Researcher: The binder covers a face of β-strands and adjoining loops on the DUF3168 domain-containing protein from Candidatus Mesenet.

The target is: MSSISKILSELHNTVLKSLKEDSNIKNCIASIYDHLPKNPSLPYISMRIVDYQEISLMPESVLKAKLVFGIYSFHMQSLFEIMENVGKVVSSLNFKHLDYKAVLLNNGTAGQHDDVLYALMNFNILLKEKCDRI

The starting design, an 86-residue minibinder, is: SLSSFSDAEVIRIFLAQARRLPRGSDEALQALKDLIQDIEGFGFDIAKAVLEYLRAASGGFTAEELRHIDESLPSVEAAHERRRRQ

How do they meet?

Modeller: Binder Phe5, in a loop, joins helices 1 and 2 in covering a hydrophobic patch formed by target Ile55, Val62, Val103 and Leu126. Target Lys64, Lys101, Lys128 and Asn124 border it. All structures and binding outcomes here are computed, not measured. Each mutant is compared with the template, the best binder design so far.

Researcher: Is Phe14→Tyr/Gly41→Val predicted to bind more strongly than the start?

Modeller: No, more weakly. On helix 1, Tyr14 rests against target Lys64 as phenylalanine did. On helix 2, Val41 presses on target Val103, which glycine only grazed, while binder Ile13 loses target Ile55. The added bulk may shift the helices.

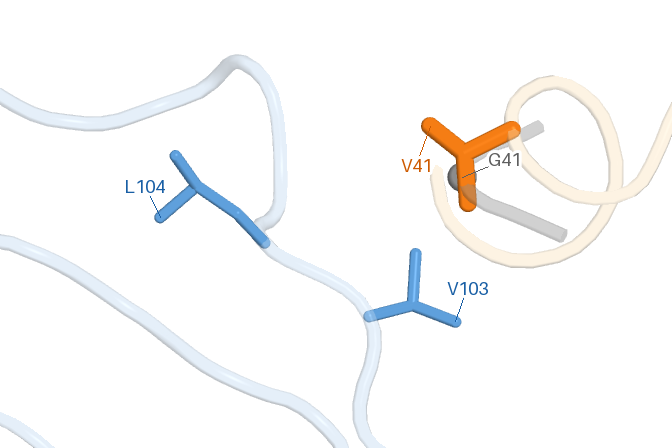
Gly41→Val near target Val103 and Leu104, with the old side chain gray, the new orange and target residues blue. The close-ups each come from a single predicted structure, whose polar contacts are dashed; the text follows the consensus of the predictions, so the two can differ.

Researcher: Does Phe14→Tyr/Phe42→Tyr weaken or strengthen the modelled grip?

Modeller: It strengthens it. Both tyrosines hydrogen-bond to target Asn124, which binder Asp38 stops doing. On helix 2, Tyr42 keeps the old packing against target Lys101, Val103 and Leu126. Rings with polar tips seem to suit this partly polar patch, and the pair enters the template.

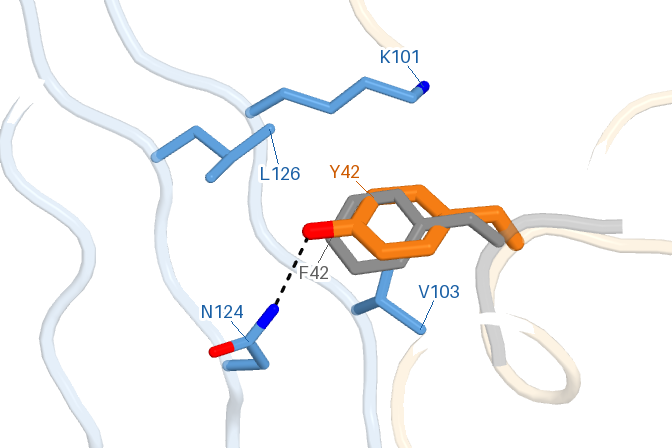
Phe42→Tyr among target Lys101, Val103, Asn124 and Leu126.

Researcher: Would Tyr42→Arg lose grip?

Modeller: Yes, the predicted grip loosens sharply, and no reliable binding pose emerges. Arginine probably fits badly because it replaces a ring on hydrophobic side chains and brings positive charge near target Lys101.

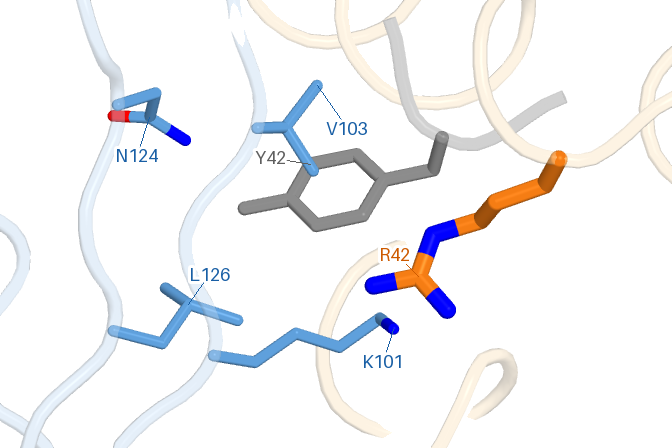
Tyr42→Arg laid onto the earlier pose, beside target Lys101, Val103, Asn124 and Leu126.

Researcher: If I skip Glu9→Tyr, do I miss a better binder?

Modeller: Yes, it is predicted to bind better, and becomes the template. Glu9, on helix 1, formed a salt bridge with target Lys128 but began near the like-charged target Glu60. Tyrosine packs against both, reaches target Leu57 and Val62, and hydrogen-bonds to Glu60. That broader contact apparently outweighs the salt bridge.

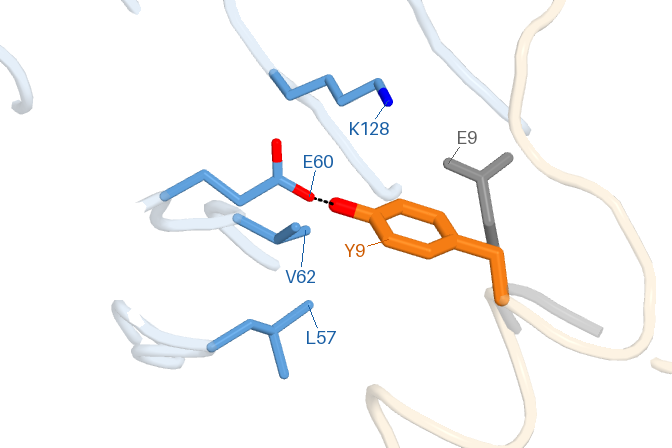
Glu9→Tyr among target Leu57, Glu60, Val62 and Lys128.

Researcher: Suppose we introduce Phe5→Trp/Gln17→Pro/Tyr42→Phe. What happens?

Modeller: Binding is predicted to weaken greatly. Trp5 keeps its neighbours and adds a hydrogen bond to target Tyr100's backbone. However, Pro17 loses glutamine's bond to target Lys64 and may distort helix 1, while Phe42 retains only target Val103. The blame cannot be divided among them.

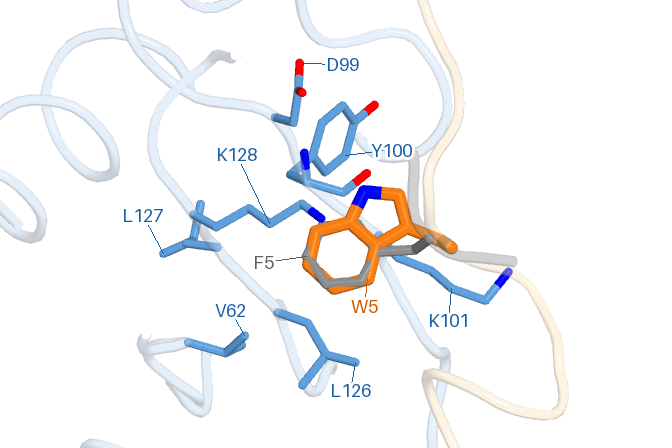
Phe5→Trp among target Val62, Tyr100, Lys101, Leu126 and Lys128.

Researcher: Could Leu35→Asn weaken the interaction?

Modeller: Yes, the prediction is much weaker. Leu35, on helix 2, has no lasting target contact, and asparagine merely brushes target Lys64. Yet binder Val10 loses target Leu126, and binder Tyr42 its bond to Asn124. The leucine may support the binder's own fold.

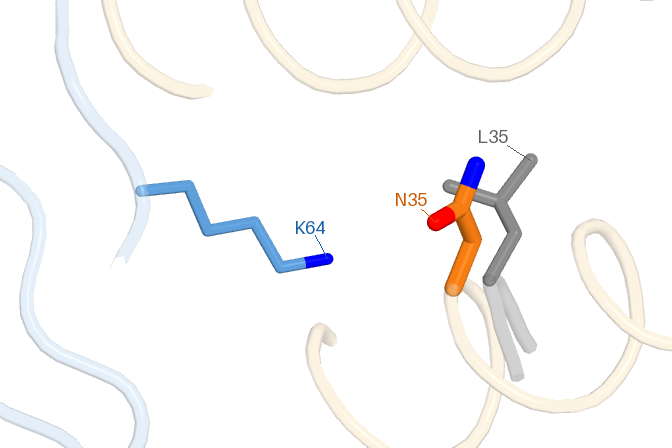
Leu35→Asn near target Lys64.

Researcher: Is Phe5→Ile/Arg12→Ala/Gly41→Lys a stronger binder?

Modeller: No, it is predicted to be far weaker, with no dependable pose. It removes the Phe5 ring from between target Val62, Tyr100, Lys101 and Leu126, erases Arg12's hydrogen bond to the backbone of target Leu57, and puts charge near target Val103. Any of these could contribute.

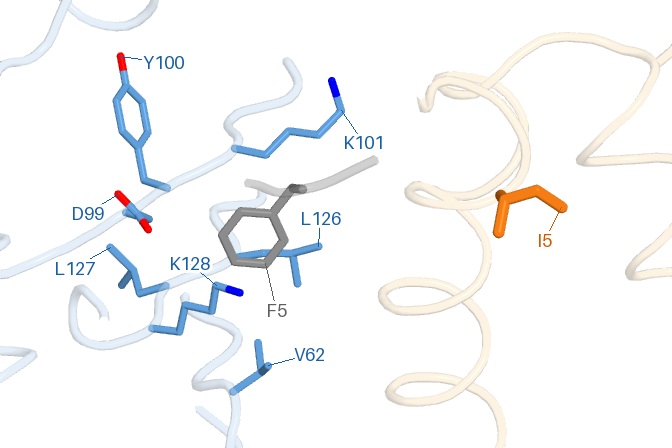
Phe5→Ile laid onto the earlier pose, among target Val62, Tyr100, Lys101 and Leu126.

Researcher: Which way does Ile13→Val/Pro74→Ala move the grip?

Modeller: The modelled grip strengthens, so both are carried forward. Val13, on helix 1, touches target Ile55, Val62 and Leu126 just as isoleucine did, and position 74 stays off the interface. The contacts don't explain the gain, though removing proline might steady helix 4.

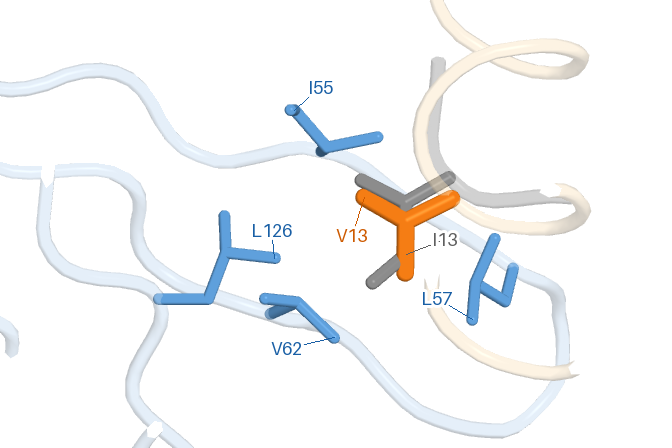
Ile13→Val beside target Ile55, Leu57, Val62 and Leu126.

Researcher: Would Asp38→Val/Phe44→Tyr lose grip?

Modeller: Yes, a great deal in the prediction. Position 38, on helix 2, trades its salt bridge with target Lys64 for packing on target Val103. Binder Asp34 picks up the lysine, but binder Gln37 loses target Asn107. Neither residue at position 44, on helix 3, holds the target.

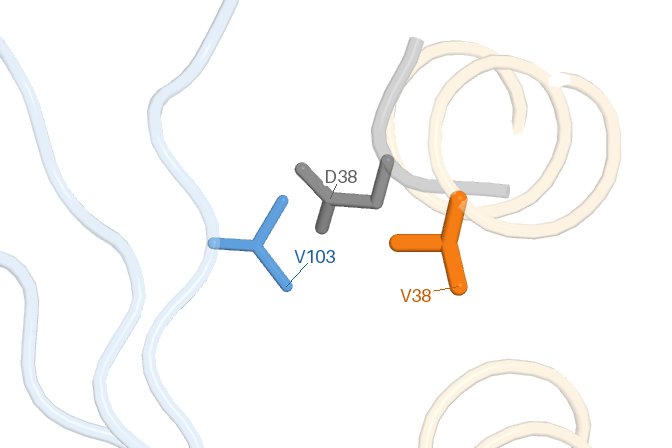
Asp38→Val near target Val103, with the old binder laid onto the new pose.

Researcher: Would skipping Ile46→Val/Leu66→Ile mean missing a better binder?

Modeller: No, predicted binding is about the same. These conservative mutations in helices 3 and 4 make no persistent target contact before or after. The template stands.

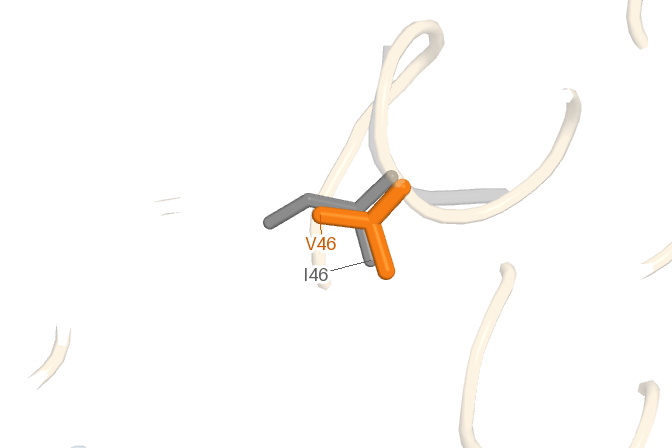
Ile46→Val, with no target residue close enough to be drawn.

Researcher: What would Tyr9→Glu/Tyr42→Phe do to binding?

Modeller: It is expected to weaken severely. Glu9 regains the salt bridge with target Lys128, but gives up the ring's packing and again lies near target Glu60. Phe42 keeps its packing but loses the bond to target Asn124. Both reverse mutations from earlier gains.

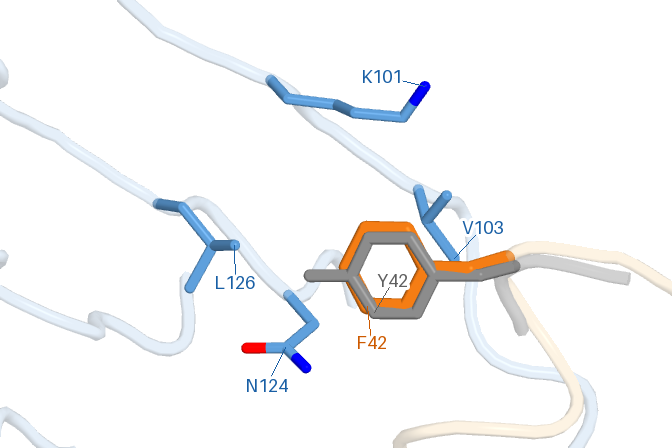
Tyr42→Phe among target Lys101, Val103, Asn124 and Leu126.

Researcher: Could Leu2→Met/Tyr9→Trp weaken the interaction?

Modeller: Yes, considerably, as modelled. Loop position 2 stays clear of the target. Trp9 still touches target Leu57 and Glu60, but loses Val62, Lys128 and the hydrogen bond. The larger ring may not settle where tyrosine does.

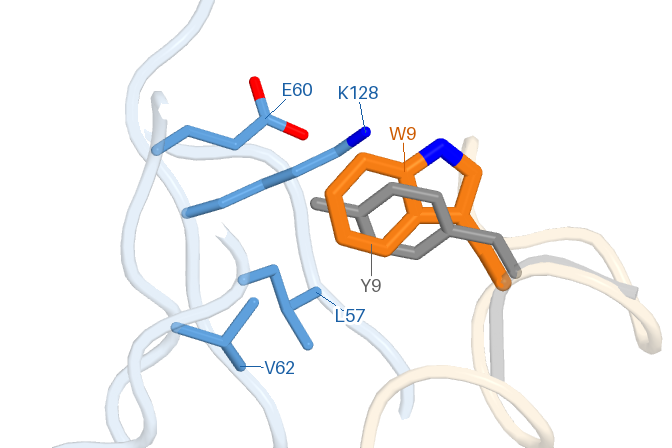
Tyr9→Trp beside target Leu57, Glu60, Val62 and Lys128.

Researcher: Is Val13→Ile/Tyr42→Met stronger than the template?

Modeller: No, it is predicted to be weaker. Ile13 keeps valine's partners, though binder Gln17 slips off target Ile55. Met42 covers target Lys101, Val103 and Leu126 but loses the bond to Asn124, so hydrophobic coverage alone may fall short.

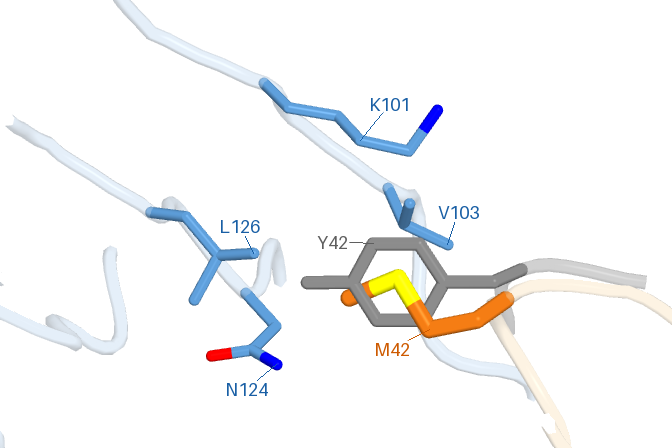
Tyr42→Met among target Lys101, Val103, Asn124 and Leu126.

Researcher: Does Ser4→Tyr/Tyr42→Met weaken or strengthen the grip?

Modeller: It weakens the computed grip. Loop position 4 swaps a hydrogen bond to target Asp99 for packing, Met42 again lacks the bond to target Asn124, and binder Val13 loses target Leu126. Methionine is the common suspect in these two mutants, but it is never tested alone.

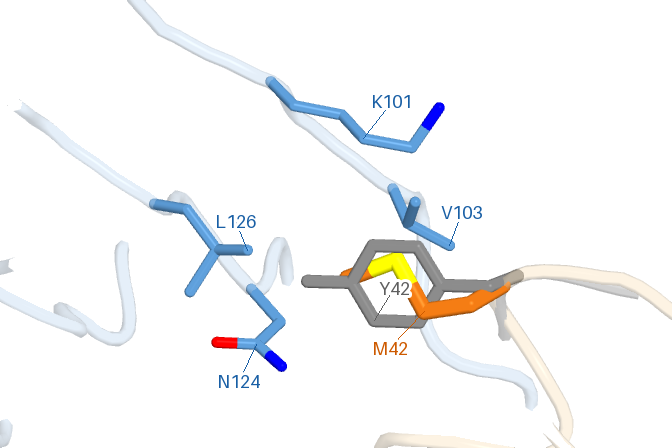
Tyr42→Met, here accompanying Ser4→Tyr, near target Lys101, Val103, Asn124 and Leu126.

Researcher: Would Asp38→Val alone lose grip?

Modeller: Yes, the predicted loss is large, so this mutation is damaging even without Phe44→Tyr. Valine again trades the salt bridge with target Lys64 for contact with Val103, and binder Gln37 lets go of target Asn107. The aspartate's charge probably anchors helix 2.

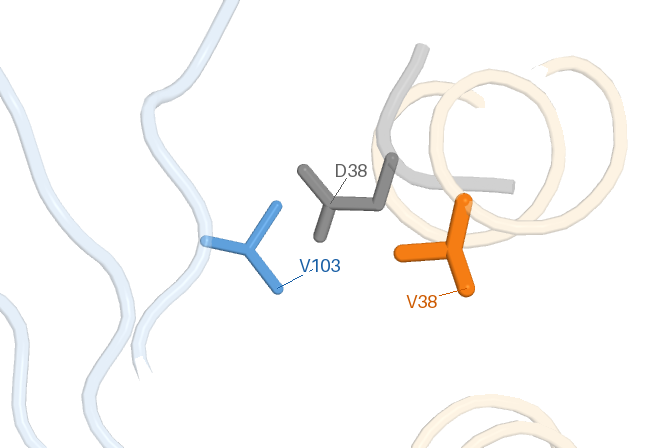
Asp38→Val beside target Val103, with the old binder laid onto the new pose.

Researcher: If I leave out Arg12→Lys/Tyr14→Phe, do I miss a better binder?

Modeller: No, it should bind about the same, and the template stays. Position 12, on helix 1, only skims target Leu57 either way. Phe14 still packs against target Lys64 and Leu126 without bonding to Asn124, suggesting that its ring matters more than the hydroxyl.

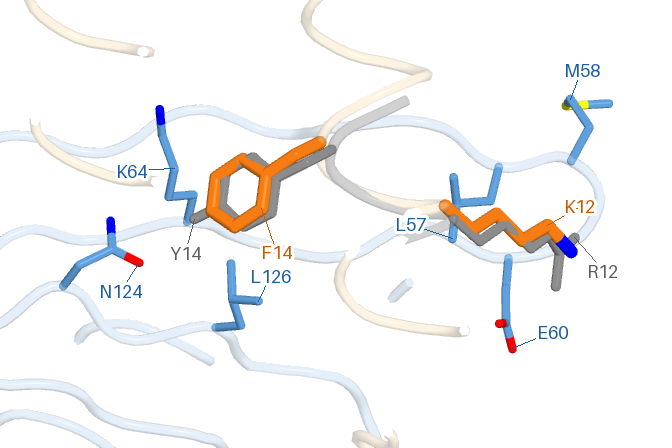
Tyr14→Phe and Arg12→Lys near target Leu57, Glu60, Lys64, Asn124 and Leu126.

Researcher: Suppose we make Val13→Ile/Gln37→Leu/Tyr42→His. How does binding change?

Modeller: It is predicted to improve, giving a new template. Leu37, on helix 2, gives up a hydrogen bond to target Asn107 but lies along the loop from Leu105 to Asn107. His42 keeps tyrosine's packing and hydrogen-bonds to target Lys101 instead of Asn124. Ile13 keeps target Ile55 and Val62 but loses Leu126. Wider loop coverage and a polar ring could both help, though neither is isolated.

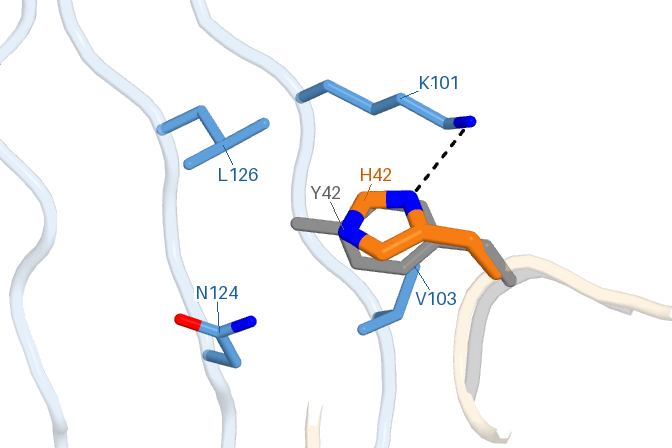
Tyr42→His among target Lys101, Val103, Asn124 and Leu126.

Researcher: Could Tyr9→His weaken the interaction?

Modeller: Yes, the prediction is weaker. Histidine keeps the hydrogen bond to target Glu60 and touches Lys128, but loses Leu57 and Val62. Tyrosine's hydrophobic reach therefore seems to count alongside its bond.

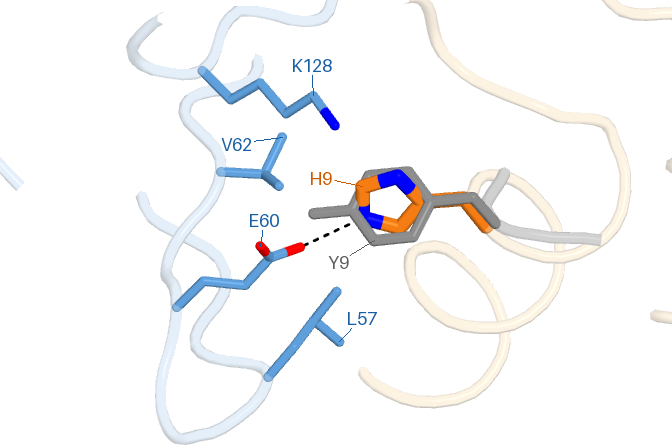
Tyr9→His beside target Leu57, Glu60, Val62 and Lys128.

Researcher: Is Ile13→Thr/Gln17→Lys a stronger binder?

Modeller: No, it is modelled as weaker. Thr13 keeps target Ile55 and Val62 but brings them a polar hydroxyl. Lys17 bonds to target Gln53, abandoning Ile55 and Lys64, whose charge may repel it. Binder Asp38 also loses a salt bridge with target Lys66, and His42 its bond to target Lys101.

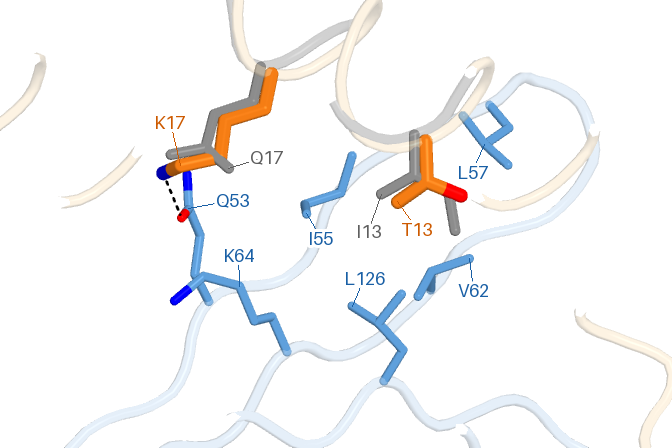
Ile13→Thr and Gln17→Lys near target Gln53, Ile55, Val62 and Lys64.

Researcher: Which design comes out best overall?

Modeller: The one carrying Glu9→Tyr/Phe14→Tyr/Gln37→Leu/Phe42→His/Pro74→Ala, with isoleucine restored at position 13. It is predicted to bind far better than the start, through a confidently modelled interface.

Its sequence is: SLSSFSDAYVIRIYLAQARRLPRGSDEALQALKDLILDIEGHGFDIAKAVLEYLRAASGGFTAEELRHIDESLASVEAAHERRRRQ

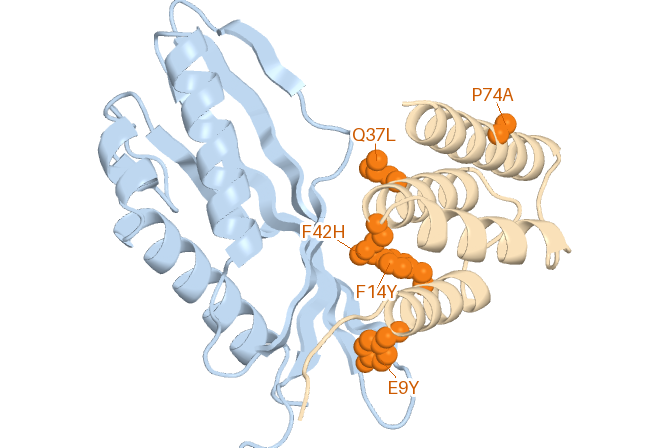
The whole final complex, with the target pale blue, the binder pale orange and side chains that differ from the start as orange spheres.

Researcher: What does this target want from a binder?

Modeller: The predictions favor hydrophobic coverage of the strands, with polar partners for their border. The clearest evidence supports binder Tyr9, spanning target Leu57, Glu60, Val62 and Lys128, and binder Asp38, paired with target Lys64 and Lys66.

Mostly from combined mutations, they also favor a hydrogen-bonding ring, histidine or tyrosine, at binder position 42, aromatic rings at 5 and 14, isoleucine or valine at 13, glutamine at 17 and leucine at 37. Phenylalanine at 5 and glycine at 41 remain the safest choices.

They argue against arginine at 42, valine at 38, and glutamate, histidine or probably tryptophan at 9. They also warn against making binder Leu35 polar, since even a residue with no steady hold on the target may support those that have one.